# Mutating a minibinder against a Brochothrix YdhG-like protein

The target is a YdhG-like domain-containing protein from Brochothrix.

Target sequence: MLIMQTEKPKDVAEYISNQAEVARPLLEAIRALIQEAVPEAEETISWNAPFYKHHGMLAGFAAYKQHIRFGVVGSEIDSVIREKLTERGYNVLERGLQIKFDQEIPMVELTQILQTKAQDNEKKQKNKK

Starting binder: SQRRRDYALIRRAYRAIREDYRYLDRHGHDPAAAPTIARFIRRLARYIPQVEVAIIGSVGDGDLHFDLILVVLALQDAHADLIDALEGL

The predicted pose of the binder on its target:
Amino acid sequence: MLIMQTEKPKDVAEYISNQAEVARPLLEAIRALIQEAVPEAEETISWNAPFYKHHGMLAGFAAYKQHIRFGVVGSEIDSVIREKLTERGYNVLERGLQIKFDQEIPMVELTQILQTKAQDNEKKQKNKK
Amino acid sequence: SQRRRDYALIRRAYRAIREDYRYLDRHGHDPAAAPTIARFIRRLARYIPQVEVAIIGSVGDGDLHFDLILVVLALQDAHADLIDALEGL
């Protein structure tokens, strides 16, 4: 988020349109990936960044000066997936990863992360009954 | 339980934490907000120690803001009444 705004973007489309041109294709790709992986997820803006809900908080992403950050709310990334992403050269964090503008989005791994979190959220809500 | 105790303690520190929350919700993306982010996280960590672990996971430029968002949203899942109170009810 390189341009200072005093008001929140009204939606994810506005958020993406305000970002640097180099980031927009990757941001649209991550947005599409989340929508395909968890079609029922609610898309919103939280703290001036795109975030998704599915039976609780799911995941979000944001653009920074040199990379896109993707993160999962309240969960760690599975160790097997972390190893795969690390071997592919991504900077993997405890709950997400950085994707540089010259890197591809790791579609398979992110889909697995999203679907696992969505299923866990559904499980937790079910077990409350 | 620890969750209930954390909850009660944060309610008592409410106003100072609420002011920083409101500021960071609007301006946390600004590099100038870094000291306020650090203060906010330290205050929360006194009552919810797992907040400090989230900071340790930050690597790379500019990610402190995103790690803050992940912490706040995880608290929303665990402590919904706190987040509602912080957002201005």
């Amino acid at each position: 988020m390189l341009i200072m705004q005093t008001e929140k973007p009204k939606d994810v489309a506005e958020y993406i349109s305000n970002q640097a041109e180099v980031a927009r294709p990757l941001l649209e790709a991550i947005r599409a990936l989340i929508q395909e992986a968890v079609p029922e997820a609610e898309e919103t803006i939280s703290w001036n960044a795109p975030f998704y809900k599915h039976h609780g908080m799911l995941a979000g992403f944001a653009a920074y000066k040199q990379h896109i950050r993707f993160g999962v709310v309240g969960s760690e990334i599975d160790s097997v997936i972390r190893e795969k992403l690390t071997e592919r050269g991504y900077n993997v964090l405890e709950r997400g990863l950085q994707i540089k503008f010259d890197q591809e989005i790791p579609m398979v791994e992110l889909t697995q992360i999203l679907q696992t979190k969505a299923q866990d959220n559904e499980k937790k809500q079910k077990n409350k009954k | 339980s620890q969750r209930r105790r954390d909850y009660a303690l944060i309610r008592r520190a409410y106003r100072a934490i609420r002011e920083d929350y409101r500021y960071l919700d609007r301006h946390g993306h600004d590099p100038a907000a870094a000291p306020t982010i650090a203060r906010f996280i330290r205050r929360l960590a006194r009552y919810i120690p797992q907040v400090e672990v989230a900071i340790i996971g930050s690597v790379g430029d500019g990610d402190l803001h995103f790690d803050l968002i992940l912490v706040v949203l995880a608290l929303q899942d665990a402590h919904a009444d706190l987040i509602d109170a912080l957002e201005g009810l």

All structures and outcomes here are computed predictions, with no experimental check.

Round 1. What Y21->L with I69->D does to predicted binding, relative to the starting binder, is reduce it sharply. The variant has no reliable docked position. Binder Y21, in helix 1, rests on target W47, while I69, in helix 3, meets target W47 and F51. A carboxylate against these aromatic rings is probably costly, though the smaller side chain at 21 may also contribute. The starting binder remains the running best.

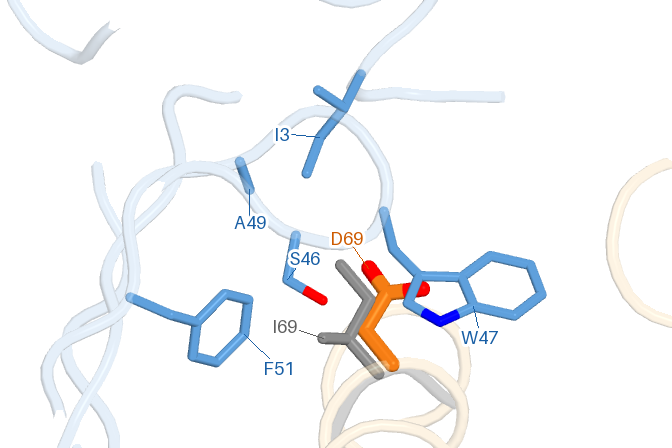
I69->D near target W47 and F51, with the old side chain gray, the new one orange and target residues blue. Dashes in these pictures mark polar contacts in a single prediction; the text goes by what most predictions agree on, which may be fewer bonds.

Round 2. In this binder, A54->Y, F66->V and I69->L together greatly reduce predicted binding, leaving the docking uncertain. A54, in helix 2, only grazes target R95, but F66, in helix 3, nestles among target F51, G60, F61, A62, Y64, R69, F70 and G71. Valine probably cannot fill that pocket, although the other mutations may share the blame. All three are dropped.

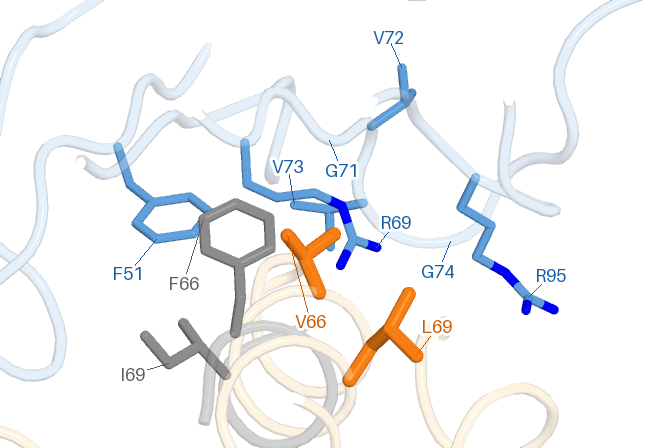
F66->V and I69->L, overlaid on the earlier pose, near target F51, R69 and V73.

Round 3. L73->F: essentially no change in predicted binding. In helix 3, leucine lies against target S46, F51, M57 and V73, and phenylalanine keeps these neighbors while adding W47. Elsewhere, binder D61 gains a backbone hydrogen bond to target Q98, while H65 loses its hydrogen bond to target Y64. Gains and losses may cancel, and leucine stays.

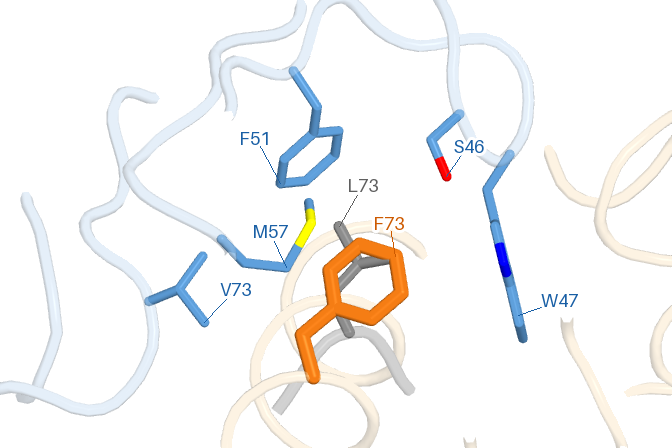
L73->F among target S46, W47, F51, M57 and V73.

Round 4. The combined G62->S, D67->S and D77->N change, all in helix 3, seems to hurt predicted binding. No dependable pose emerges. Originally, G62 skims target Y64, D67 forms a salt bridge with target R69, and D77 hydrogen-bonds to the backbone of target M57. Serine cannot form that salt bridge, and neutral asparagine is a weaker hydrogen-bond acceptor than aspartate. Either could matter, and the variant is set aside.

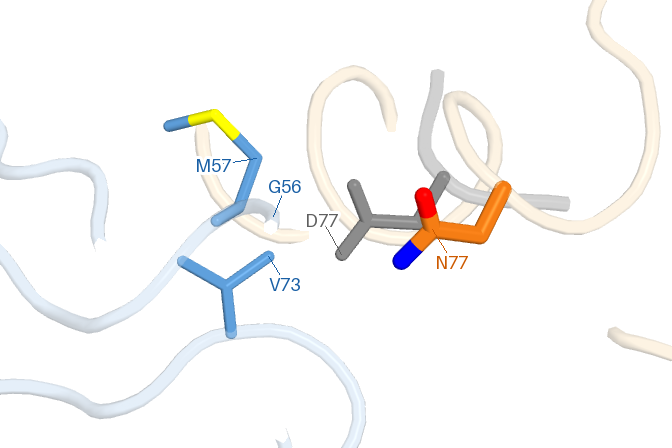
D77->N near target G56, M57 and V73.

Round 5. The Y21->H, F66->N variant is predicted to bind the target worse, and its placement is uncertain. Histidine offers target W47 a smaller ring, while asparagine brings a short polar amide to the pocket that F66 fills. Both plausibly give up nonpolar packing, and neither is kept.

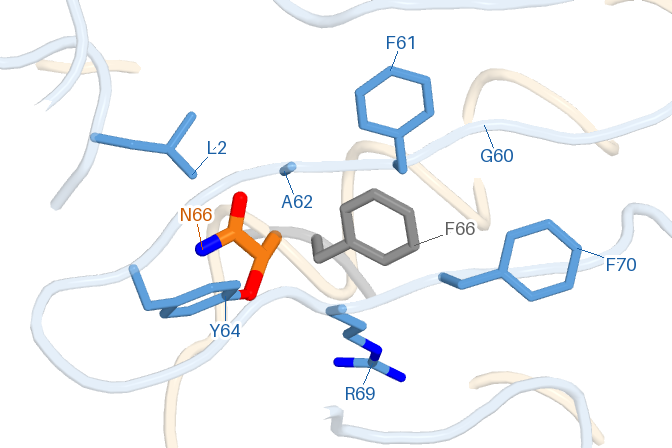
F66->N near target F61, A62, Y64 and R69.

Round 6. A54->V, D63->E and F66->Q in the binder, when compared with the running best, produce looser predicted binding. The model finds no convincing complex. D63, in helix 3, hydrogen-bonds to target H67 and Q98 and pairs with target R69. Glutamate keeps the charge but may overshoot those partners, and the ring at 66 is also gone, so the cause is unresolved. The running best is unchanged.

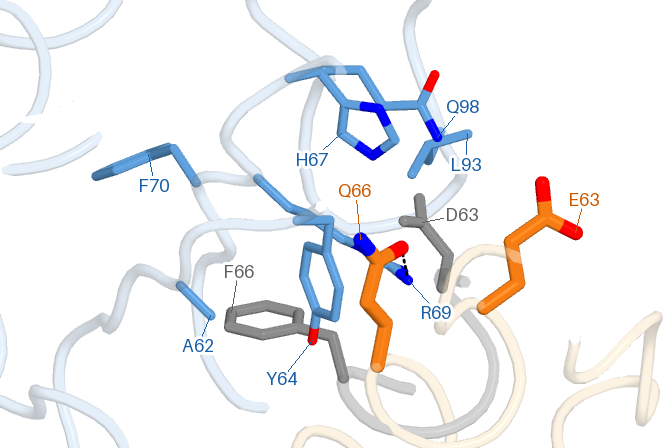
F66->Q and D63->E near target Y64, H67, R69 and Q98.

Round 7. What H29->R with F40->Q does to predicted binding is improve it greatly. Loop residue H29 touches target M4, whereas arginine has no lasting contact; position 40, in helix 2, has none before or after. The binder shifts: Y21 and L24 leave target W47, I48 arrives there, and D63 gains a backbone hydrogen bond to target R69. The benefit may come indirectly from this repositioning, and neither mutation can be credited alone. This variant becomes the running best.

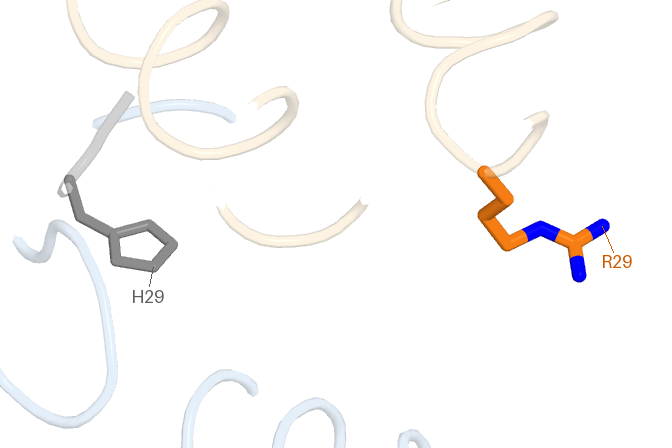
H29->R, with the old binder overlaid on the new pose and no target residue close enough to draw.

Round 8. In this binder, A45->L with L70->F strongly reduces predicted binding, and no trustworthy pose remains. In the running best, A45 of helix 2 sits against target W47, and L70 of helix 3 against target F51, G71 and V73. Both replacements add bulk where the surfaces already meet, so crowding is plausible. Both are discarded.

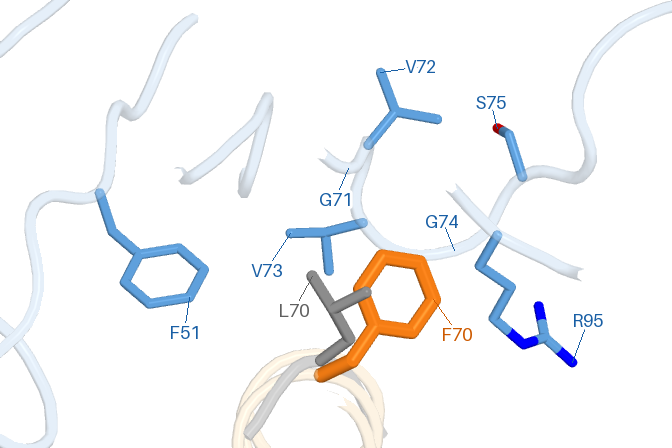
L70->F near target F51, G71 and V73.

Round 9. I69->F: a much worse binder, by prediction. Isoleucine fits against target W47 and F51, but with phenylalanine the model cannot settle on a complex. Since this is the only mutation, hydrophobic character is evidently not enough here, and shape probably matters too. Isoleucine stays.

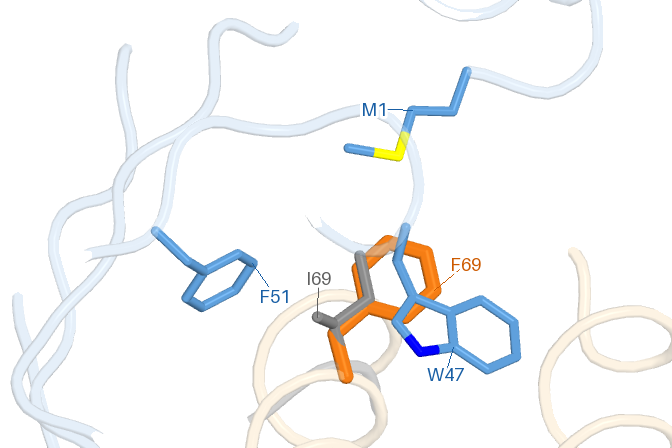
I69->F beside target W47 and F51.

Round 10. The I48->T plus I69->V change seems to hurt predicted binding. In helix 2, threonine loses isoleucine's contact with target W47. Valine at 69 still reaches target W47 and F51, but binder H65 comes away from target Y64. Trimming both side chains probably thins the nonpolar cover over the tryptophan. The running best stands.

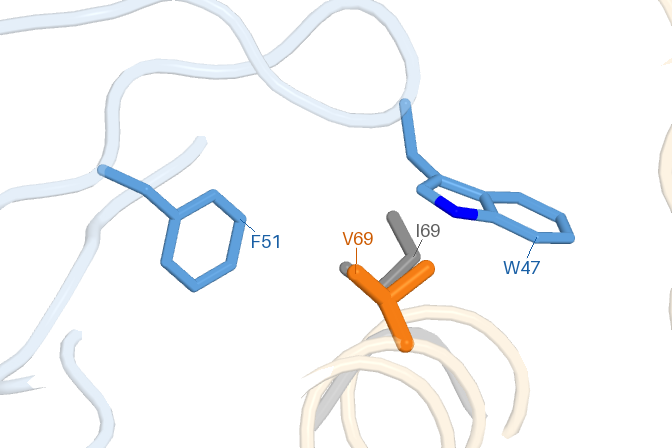
I69->V beside target W47 and F51.

Round 11. The F66->R, D77->N variant is predicted to bind far worse, with no credible docking. Arginine would bring positive charge into the F66 pocket, beside the target's own R69. Asparagine also removes the charge that faces the backbone of target M57. Their effects cannot be separated, and neither is carried forward.

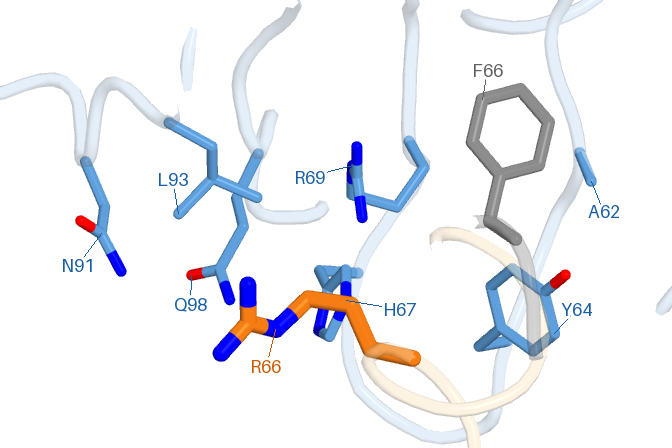
F66->R, overlaid on the earlier pose, near target Y64, H67 and R69.

Round 12. A45->P, I48->S and L70->P, when compared with the running best, produce much looser predicted binding. The binder's position becomes uncertain. A45 and I48 normally touch target W47, and L70 lies on target F51 and V73. Serine offers little nonpolar surface, and proline lacks the backbone hydrogen a helix needs, so helices 2 and 3 may both distort. The variant is dropped.

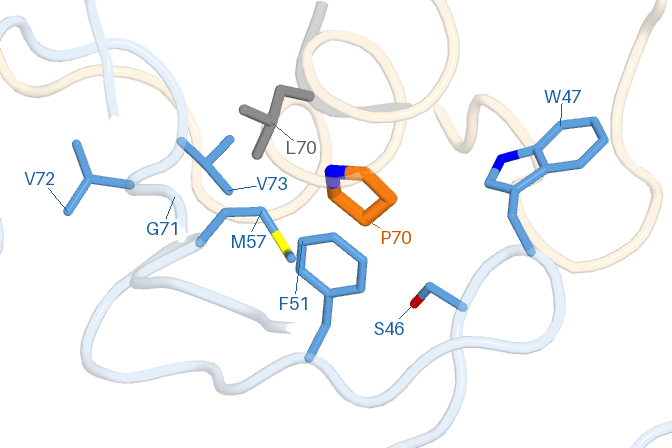
L70->P, overlaid on the earlier pose, near target F51, G71 and V73.

Round 13. What E52->R does to predicted binding is reduce it. The glutamate, in helix 2, just brushes target M4, whereas arginine lies against target W47. The contacts do not explain the loss, but they show that an added contact need not be an improvement. Glutamate stays.

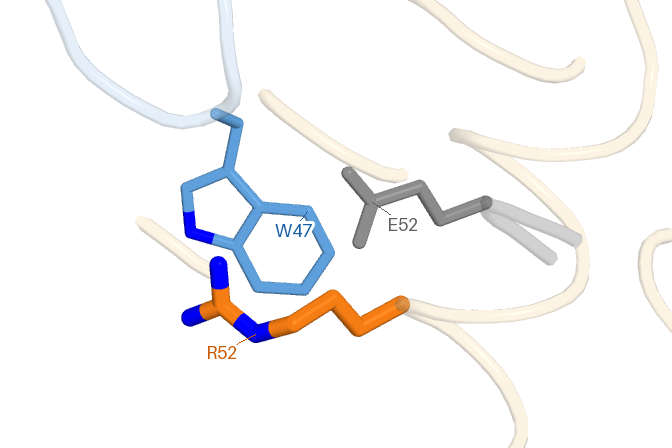
E52->R near target W47, with the old binder overlaid on the new pose.

Round 14. In this binder, F66->V drastically reduces predicted binding. Phenylalanine packs among target F51, G60, F61, A62, Y64 and R69, while the valine variant has no reliable pose. This round isolates position 66: a small hydrophobic group does not substitute for the ring, probably because it leaves the pocket underfilled. F66 is retained.

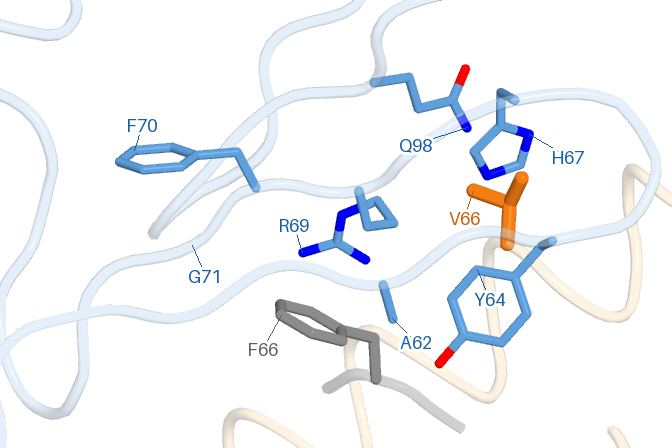
F66->V, overlaid on the earlier pose, near target A62, Y64 and R69.

Round 15. L70->F: a far worse binder in the prediction. Leucine's contacts with target F51, G71 and V73 give way to uncertain docking. This mutation is therefore enough to cause a loss like that of round 8, perhaps because a rigid ring cannot fit this spot. It is not kept.

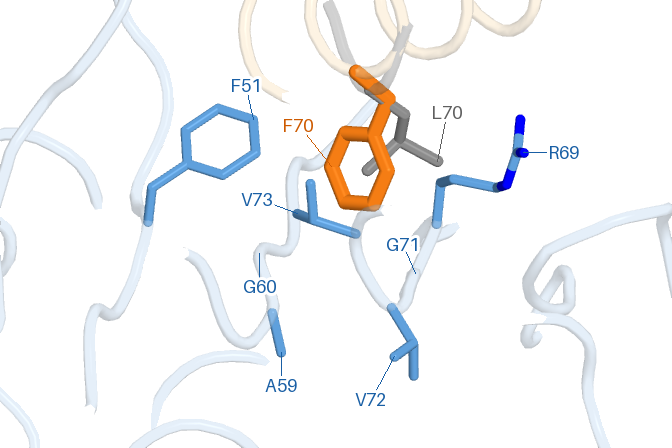
L70->F near target F51, R69, G71 and V73.

Round 16. The F66->P plus I69->Y change seems to hurt predicted binding badly. No convincing complex forms. Proline removes the pocket-filling ring and may bend helix 3, while tyrosine brings to target W47 and F51 bulk like that of round 9. The running best is still the round 7 design.

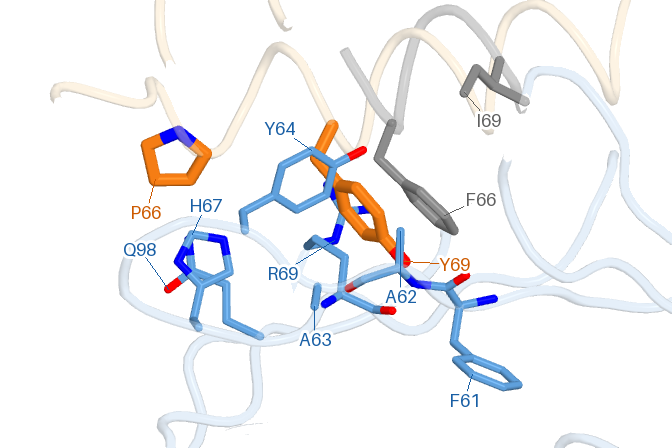
F66->P and I69->Y, overlaid on the earlier pose, near target A62, Y64 and R69.

Round 17. The Y14->H variant is predicted to bind the target far better. Neither residue at this helix 1 position has a persistent target contact, so the contacts leave the gain unexplained. An effect on the binder's own helix packing is possible. H14 joins R29 and Q40 in the new running best.

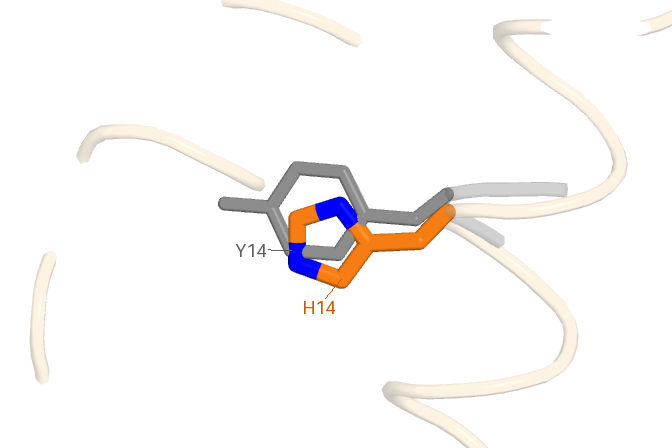
Y14->H, with no target residue close enough to draw.

Round 18. I48->V, when compared with the running best, produces about equivalent predicted binding. Valine still touches target W47, unlike the similarly sized but polar threonine of round 10. Nonpolar character may matter more than length for that contact. Isoleucine stays.

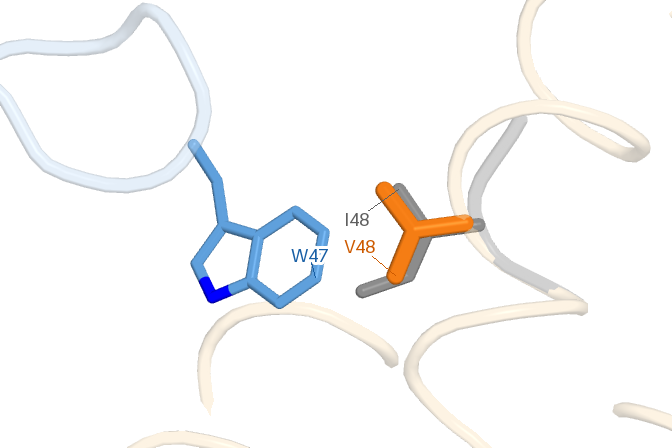
I48->V beside target W47.

Round 19. What Y7->R, H27->F and L70->E together do to predicted binding is improve it. Positions 7 and 27, in helix 1, have no steady target contact before or after. At 70, glutamate gives up target F51 and G71, keeps V73, and hydrogen-bonds to the backbone of target G74. Its flexible chain may reach a polar partner where a ring finds no room, though its contribution is not isolated. Binder E52 now meets target W47 as A45 and I48 leave it. H14 touches target R95, and binder R18 comes near that same arginine, a possible repulsion. All three mutations are kept.

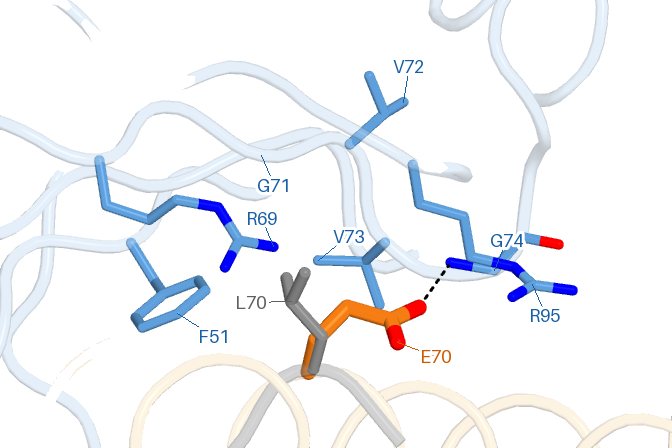
L70->E near target F51, V73 and G74.

The round 19 design is the best overall, with a confidently modelled interface and far better predicted binding than the start. It carries Y7->R, Y14->H, H27->F, H29->R, F40->Q and L70->E.

Final binder: SQRRRDRALIRRAHRAIREDYRYLDRFGRDPAAAPTIARQIRRLARYIPQVEVAIIGSVGDGDLHFDLIEVVLALQDAHADLIDALEGL

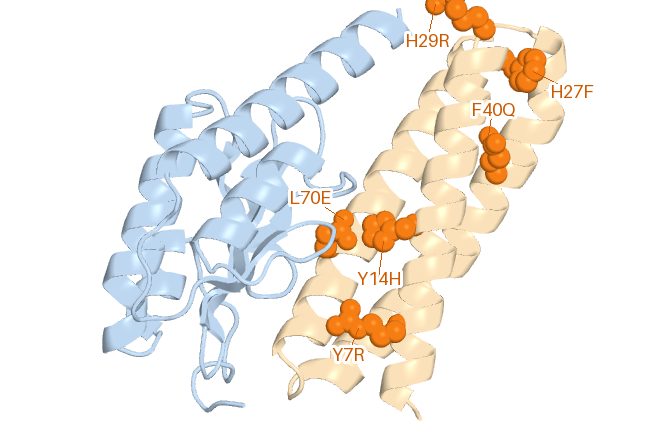
The whole final complex, with the target pale blue, the binder pale orange and side chains that differ from the start as orange spheres.

Against this target, the predictions favor an interface carried by binder helix 3. Its nonpolar center needs phenylalanine at 66, in the pocket by target F51, A62 and Y64, and isoleucine at 69, against target W47 and F51. Leucine or phenylalanine serves at 73, beside target M57.

Around that center, the favored design places acidic side chains: D63 and D67 at target R69, E70 and D77 at the backbone of target G74 and M57, and D81 and D84 at the target's K124 and K128 region. These roles rest on modelled contacts, since none is tested alone. Away from steady contacts, the predictions favor histidine at 14 and the R29 and Q40 pair.

They argue against shrinking F66, putting phenylalanine at 69 or 70, and arginine at 52. Polar residues at 66 or 69 and prolines within the contacting helices also fare poorly, though only in combination with other mutations.